# Substitutions in a minibinder against type III pantothenate kinase

The starting design is a 63-residue minibinder that lays two helices against strands and neighbouring segments of Synechocystis type III pantothenate kinase.

Target sequence: METSKPGCGLALDNDKQKPWLGLMIGNSRLHWAYCSGNAPLQTWVTDYNPKSAQLPVLLGKVPLMLASVVPEQTEVWRVYQPKILTLKNLPLVNLYPSFGIDRALAGLGTGLTYGFPCLVVDGGTALTITGFDQDKKLVGGAILPGLGLQLATLGDRLAALPKLEMDQLTELPDRWALDTPSAIFSGVVYGVLGALQSYLQDWQKLFPGAAMVITGGDGKILHGFLKEHSPNLSVAWDDNLIFLGMAAIHHGDRPIC

Starting design: DFEDRVERAFIRLARFLRRDANSERAKRLRRAFIRFMRAVMNGGSEEEVERLFEEFEELLDRA

Predicted structure:
Amino acid sequence: METSKPGCGLALDNDKQKPWLGLMIGNSRLHWAYCSGNAPLQTWVTDYNPKSAQLPVLLGKVPLMLASVVPEQTEVWRVYQPKILTLKNLPLVNLYPSFGIDRALAGLGTGLTYGFPCLVVDGGTALTITGFDQDKKLVGGAILPGLGLQLATLGDRLAALPKLEMDQLTELPDRWALDTPSAIFSGVVYGVLGALQSYLQDWQKLFPGAAMVITGGDGKILHGFLKEHSPNLSVAWDDNLIFLGMAAIHHGDRPIC
Amino acid sequence: DFEDRVERAFIRLARFLRRDANSERAKRLRRAFIRFMRAVMNGGSEEEVERLFEEFEELLDRA
């Protein structure tokens, strides 16, 4: 009478492998994941307020898990009867009431995947830095304007400065620029990299050997720049952190082989 | 019915991607899946949504 072993081809409990959708409603866009069990398998991004007349009917047997930093958008999606996450759903300690659910989910996903203590950098509309200790307790963090927001602010608020876009930023800029567009890219990029280097080095002093991971829409480019600029810092890149955090709540404590 | 077919296709996609995440076949499946999901989420016509689903489902059948 041998019972099947996890991970030996039986495939994990079929109910635990059912597909589900994760939605993170961010400040600028909707971030989606198609997930199975504890694994986000495909992500994508859409604009706010999709015009689906029948989304719940078309996907009616696929559960939706939702987290949001935009209350008006949460109400739009409530009609689809999602499981809505709040900070009190998360096994993290020392969260203050205004703490962003996106930062909490990214921190949880990072710690469960890469270990606690952990530091997560989210390169989104805002750039956020968030650290958790071995006991899943919030150590603290920082919030600053993301790359795109800094570029937009300079172009929109200063008459003499051109409006630059993220898709023009393909390589690490020269530090000492000789024209206005290059000077803007230099200041924004090296300002962010300097801040990241400072926080990452301080984190390494507090928690030697602890995980440091970059995510978010700008995460890949920031990760590449940081590896070029600060090669001694061991920082991973992972676009799935928020959805890895959601997956942990979706399936509770049951291990997946 | 359509909802059942969608659920089954999602289950089949997950099984495929756990074994083969990055092949050219996987890339075609991912693109078809995303086109279908974007059509649903952006309020595409019922005809367009069903057509895109059938394209996705046919790729799954060959995978």

On the binder's first helix, F10 rests among target P19, Y34, L59 and V62. On its second, F33, M37 and M41 gather around target W44. All structures and effects on binding here are computed from a model of the interface, not measured.

1. Q: Binder F2 touches target L58, and binder E3 touches target V57. Should I worry that F to Y at position 2 with E to I at position 3 might wreck binding?

A: Yes, binding is predicted to worsen, so the starting design remains the current lead. Y2 hydrogen-bonds to target Q54, and I3 meets target V57 and K61. These contacts do not explain the decline.

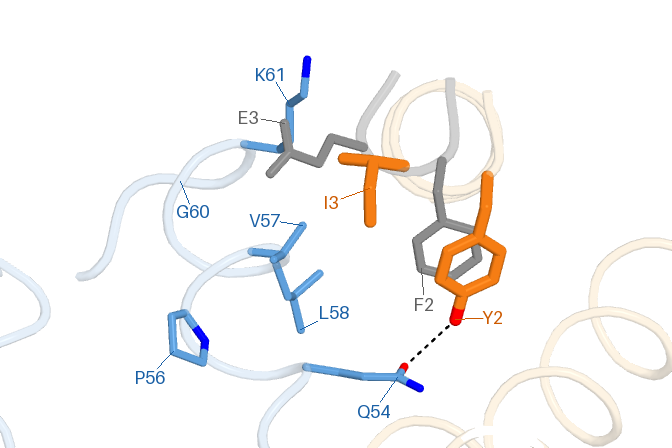
F to Y at position 2 and E to I at position 3, with old side chains gray, new ones orange, and target residues including Q54, V57 and L58 blue. Dashes in these pictures mark polar contacts in a single prediction; the text follows the consensus of the predictions, so the two can differ.

2. Q: Binder R30 hydrogen-bonds to target Q42 and the backbone of L41. How would you classify binding after R to H at position 30: increased, decreased or unchanged?

A: Greatly decreased, by prediction, and the substitution is dropped. H30 cannot be placed reliably. The shorter histidine probably cannot reproduce arginine's hydrogen bonds.

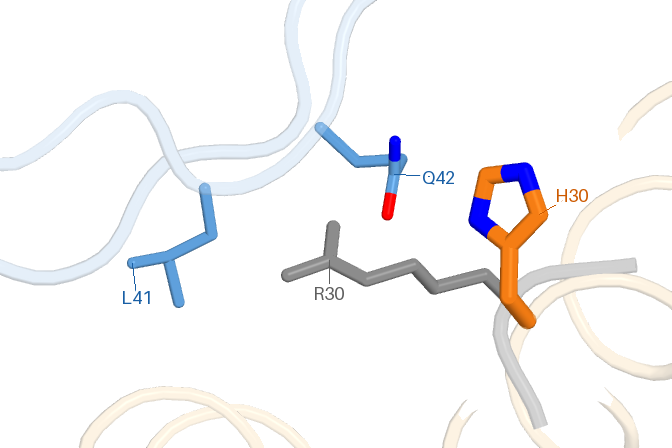
R to H at position 30, beside target L41 and Q42.

3. Q: Binder E3 lies against target V57. Is binding better after E to N at position 3, or not?

A: Not better. It is predicted to be worse, so E3 stays. N3 still touches target V57, leaving the cause unclear, though its shorter reach may matter.

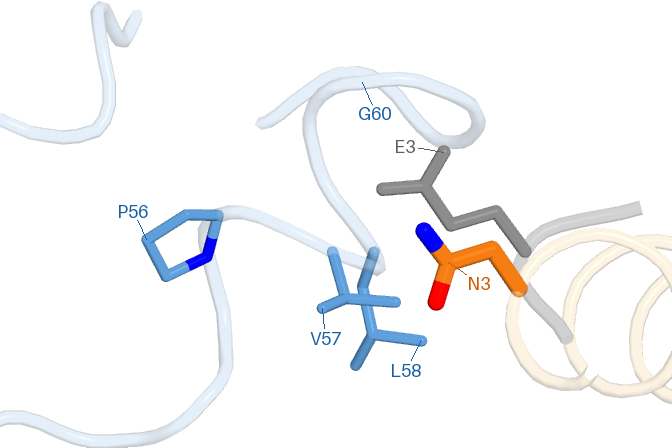
E to N at position 3, near target V57 and L58.

4. Q: Binder V6 grazes target L58 and L59, while binder R38 hydrogen-bonds to the backbone of target V45. Is the variant with V to M at position 6 and R to K at position 38 expected to bind less well than the current lead?

A: No; it is predicted to bind better, and it becomes the current lead. M6 reaches target V57 and L58, and K38 lies against target W44. Added nonpolar contact may help, but neither substitution can be credited separately.

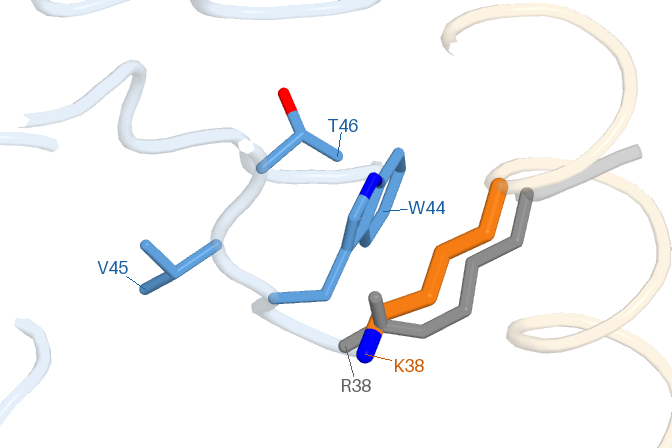
R to K at position 38, beside target W44, V45 and T46.

5. Q: Binder M41 now contacts target W32 and L55. With M to I at position 41, is the variant predicted to bind more tightly than the current lead?

A: Yes, it is predicted to bind more tightly, and I41 is carried forward. It keeps both contacts and adds target W44 and T46. The branched, less flexible side chain seems to fit this tryptophan-rich patch better.

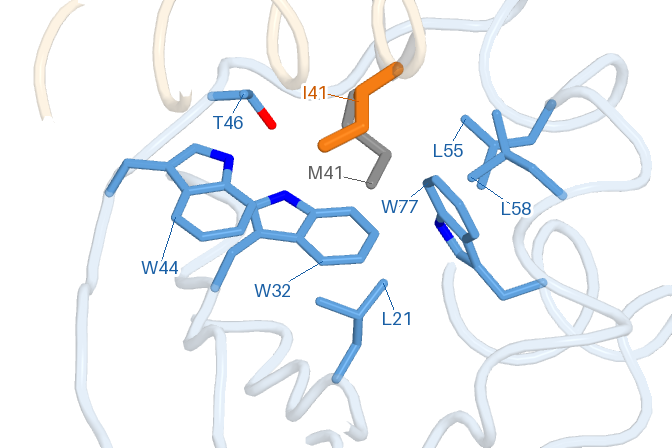
M to I at position 41, among target W32, W44, T46 and L55.

6. Q: Binder E3 now touches target V57 and L58. Would you expect E to Q at position 3 to destabilise the complex?

A: No, predicted stability stays about the same, and the lead is unchanged. Q3 contacts target G60 instead, and the result suggests that the negative charge is dispensable here.

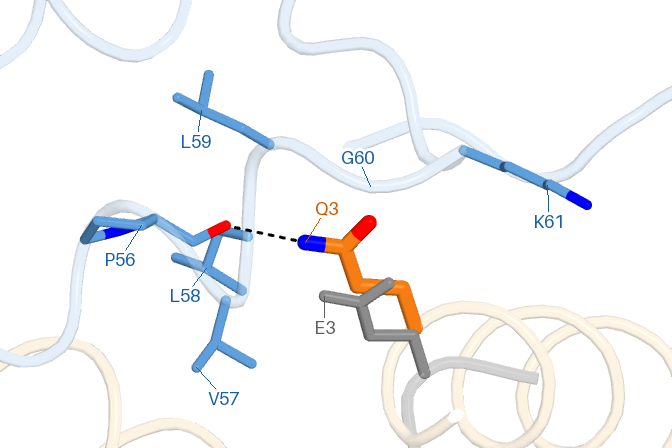
E to Q at position 3, near target V57, L58 and G60.

7. Q: Binder E7 brushes target P19 and K61, and binder I34 rests on target Q42 and W44. Should I worry about E to M at position 7 with I to N at position 34?

A: Yes, binding is predicted to worsen sharply, and neither is kept. M7 contacts target P19, K61 and V62. N34 hydrogen-bonds to target Q42 but leaves W44. Losing nonpolar cover on that ring may be costly, though the two effects are not separated.

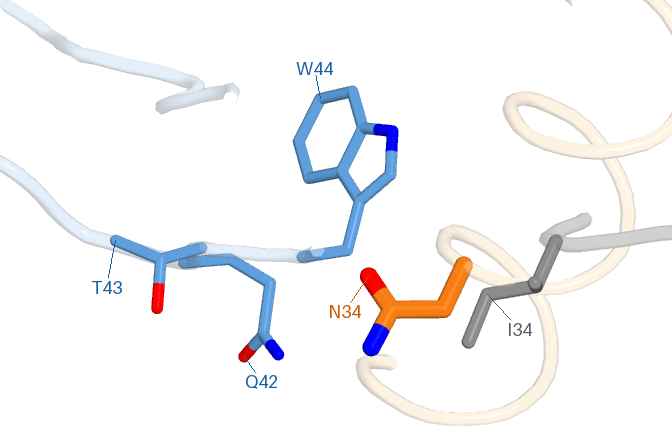
I to N at position 34, beside target Q42 and W44.

8. Q: The backbone of binder A14 hydrogen-bonds to target Y34. Is binding increased, decreased or unchanged by A to L at position 14?

A: A large decrease is predicted, so A14 stays. The placement of L14 is uncertain. With the backbone so near the target, there may be no room for leucine.

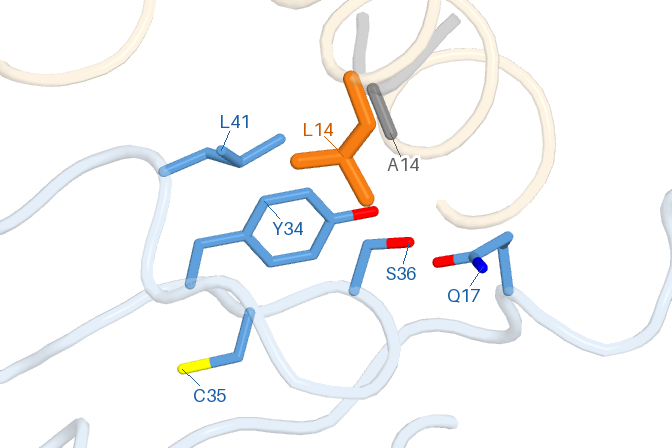
A to L at position 14, near target Q17, Y34 and S36.

9. Q: Binder I34 touches target Q42 and W44, and binder K38 also touches W44. Is binding better after I to A at position 34 with K to Y at position 38?

A: No, it is predicted to be far worse, and the lead stands. A34 only grazes target Q42, Y38 finds no lasting partner, and binder F10 loses target P19. Both substitutions give up contact with target W44, a plausible shared cause.

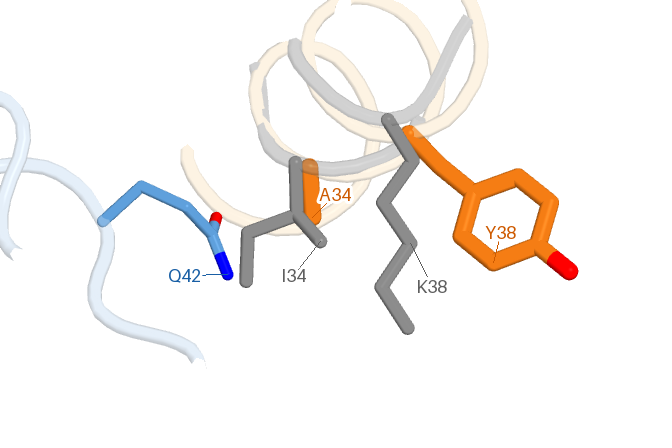
I to A at position 34 and K to Y at position 38, with target Q42 and the old binder overlaid on the new pose.

10. Q: Binder I11 touches target P19, and binder R30 hydrogen-bonds to target L41 and Q42. Would one anticipate a drop in predicted binding from I to L at position 11 with R to H at position 30?

A: No, comparable binding is predicted, and the lead is retained. The binder shifts: L11 has no stable contact, while H30 hydrogen-bonds to target Y34 and touches L41. Binder F10 loses target Y34, and the salt bridge to target K61 passes from binder D4 to E3. This rearrangement may explain why histidine is tolerated here, unlike in step 2.

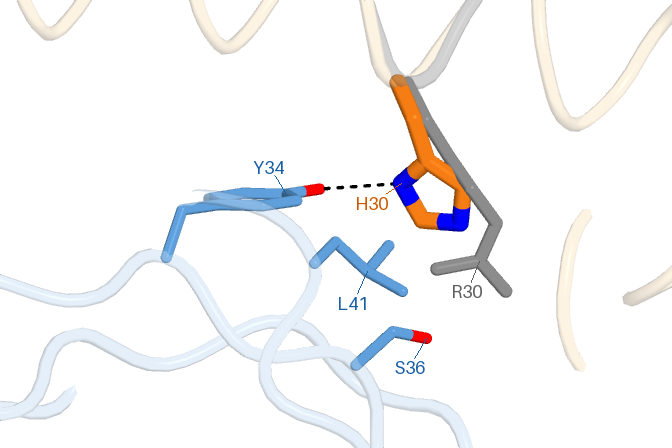
R to H at position 30, near target Y34 and L41, with the old binder overlaid on the new pose.

11. Q: Binder L13 rests on target Y34, and binder L17 skims target L41. Does L to M at position 13 with L to E at position 17 give tighter modelled binding?

A: No; predicted binding is much weaker, and both are discarded. Neither new residue is positioned with confidence. A charge beside nonpolar target L41 may be unfavourable, but that remains conjecture.

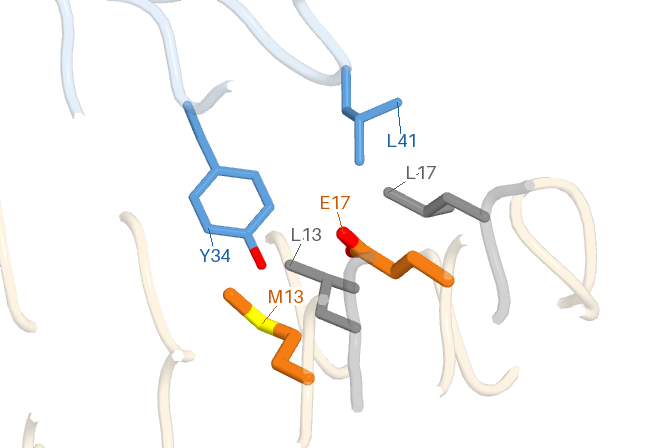
L to M at position 13 and L to E at position 17, beside target Y34 and L41.

12. Q: Binder E3 contacts target V57 and L58, while binder E7 only brushes target P19 and K61. Would you expect E to Q at position 3 with E to Y at position 7 to destabilise the complex?

A: No, the complex is predicted to be stabilised, and this becomes the current lead. Q3 hydrogen-bonds to the backbone of target P56 and touches V57 and G60. Y7 settles against target P19 and K61. Since Q3 alone changes little in step 6, tyrosine probably supplies the gain, perhaps with help from Q3. Its broad ring suits proline and the nonpolar stem of lysine.

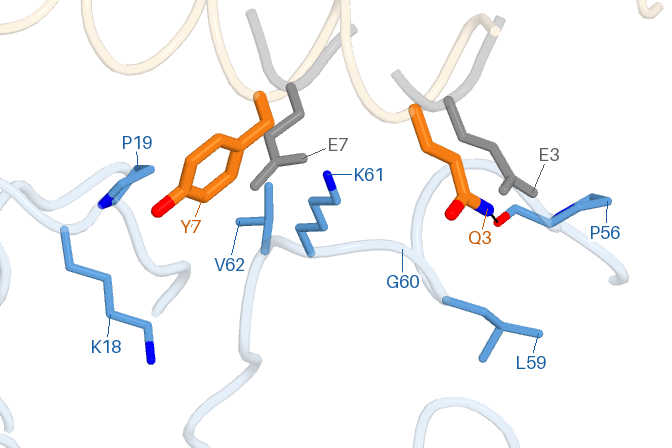
E to Q at position 3 and E to Y at position 7, near target P19, P56, G60 and K61.

13. Q: Binder A14 makes its backbone bond to target Y34, and binder F33 contacts target Y34, Q42 and W44. How would you classify binding after A to L at position 14 with F to I at position 33?

A: Greatly decreased in the prediction, so neither is adopted. Neither residue has a dependable placement. L14 alone is damaging in step 8, so the share due to I33 is unknown.

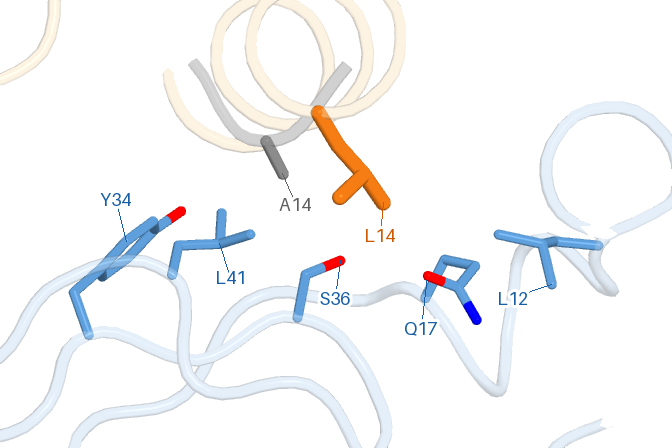
A to L at position 14, near target Y34, S36 and L41.

14. Q: Binder R15 scarcely reaches target Q17. Is binding better after R to Y at position 15, or not?

A: Not better; it is predicted to be about the same, and R15 stays. Y15 makes no persistent contact, suggesting a peripheral position.

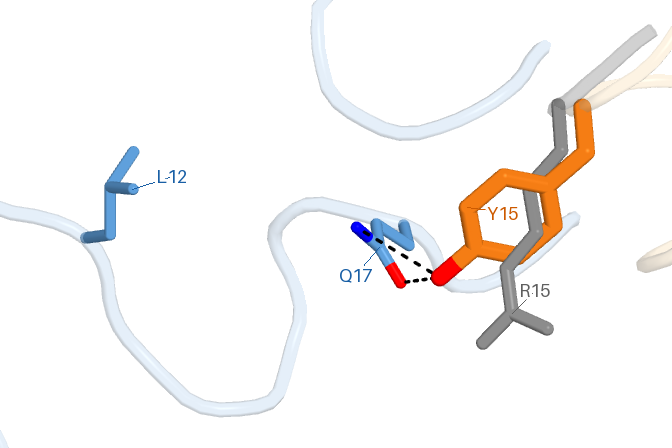
R to Y at position 15, with target L12 and Q17.

15. Q: Binder I11 touches target P19, and binder L13 touches target Y34. Is the variant with I to T at position 11 and L to F at position 13 expected to bind less well than the current lead?

A: No, similar binding is predicted, and the lead holds. T11 grazes target P19 and Y34, while F13 stays against Y34. Binder A14 trades its hydrogen bond to that tyrosine for packing. Small gains and losses may cancel.

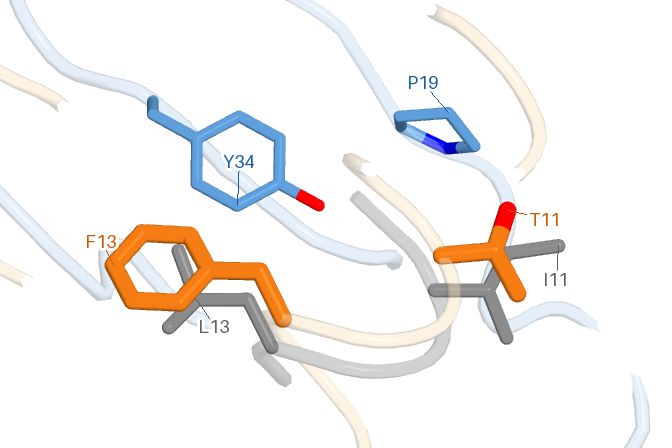
I to T at position 11 and L to F at position 13, beside target P19 and Y34.

16. Q: Binder L13 lies on target Y34, and binder I34 on target Q42 and W44. Does L to Q at position 13 with I to M at position 34 tighten predicted binding?

A: No; computed binding is weaker, and both are set aside. Q13 keeps target Y34, M34 keeps only target W44, and binder R30 now bonds to target Q42 through backbone instead. Added polarity at position 13 or an altered fit at 34 could be responsible.

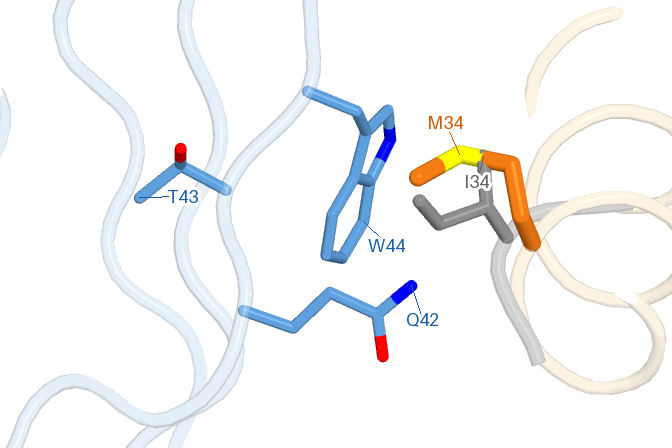
I to M at position 34, beside target Q42, T43 and W44.

17. Q: Binder L17 skims target L41, and binder F33 sits among target Y34, Q42 and W44. Would you expect L to V at position 17 with F to M at position 33 to destabilise the complex?

A: Yes, strong destabilisation is predicted, and the lead is kept. Both residues retain their partners, but binder R30 loses its bond to the backbone of target L41. That loss or the missing aromatic ring may matter, though neither substitution is tested alone.

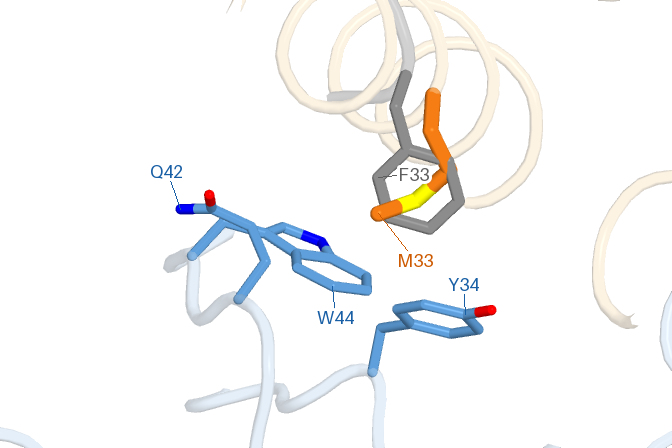
F to M at position 33, among target Y34, Q42 and W44.

The best design overall comes from step 12 and carries Q3, M6, Y7, K38 and I41. Its interface is modelled with confidence, and it is predicted to bind far better than the start.

Final design: DFQDRMYRAFIRLARFLRRDANSERAKRLRRAFIRFMKAVINGGSEEEVERLFEEFEELLDRA

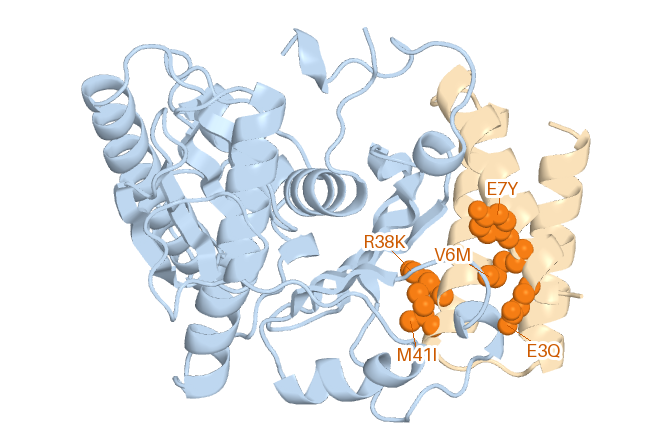
The whole final complex, with the target pale blue, the binder pale orange and side chains that differ from the start as orange spheres.

The predictions favour a binder that covers target Y34 and W44 with nonpolar side chains. Binder F10, L13, F33, I34 and M37 form this core, although F10 and M37 are never varied. They also favour branched isoleucine at position 41, tyrosine at 7 alongside glutamine at 3, and methionine at 6 paired with lysine at 38. Position 14 is best kept small, and arginine is the safer choice at 30 for hydrogen bonds to target L41 and Q42. Positions 11 and 15 appear more tolerant.

The predictions argue against leucine at 14 and asparagine at 3. On the less certain evidence of paired substitutions, they also discourage polar residues at 13 or 17, removing the ring at 33, and replacing isoleucine at 34.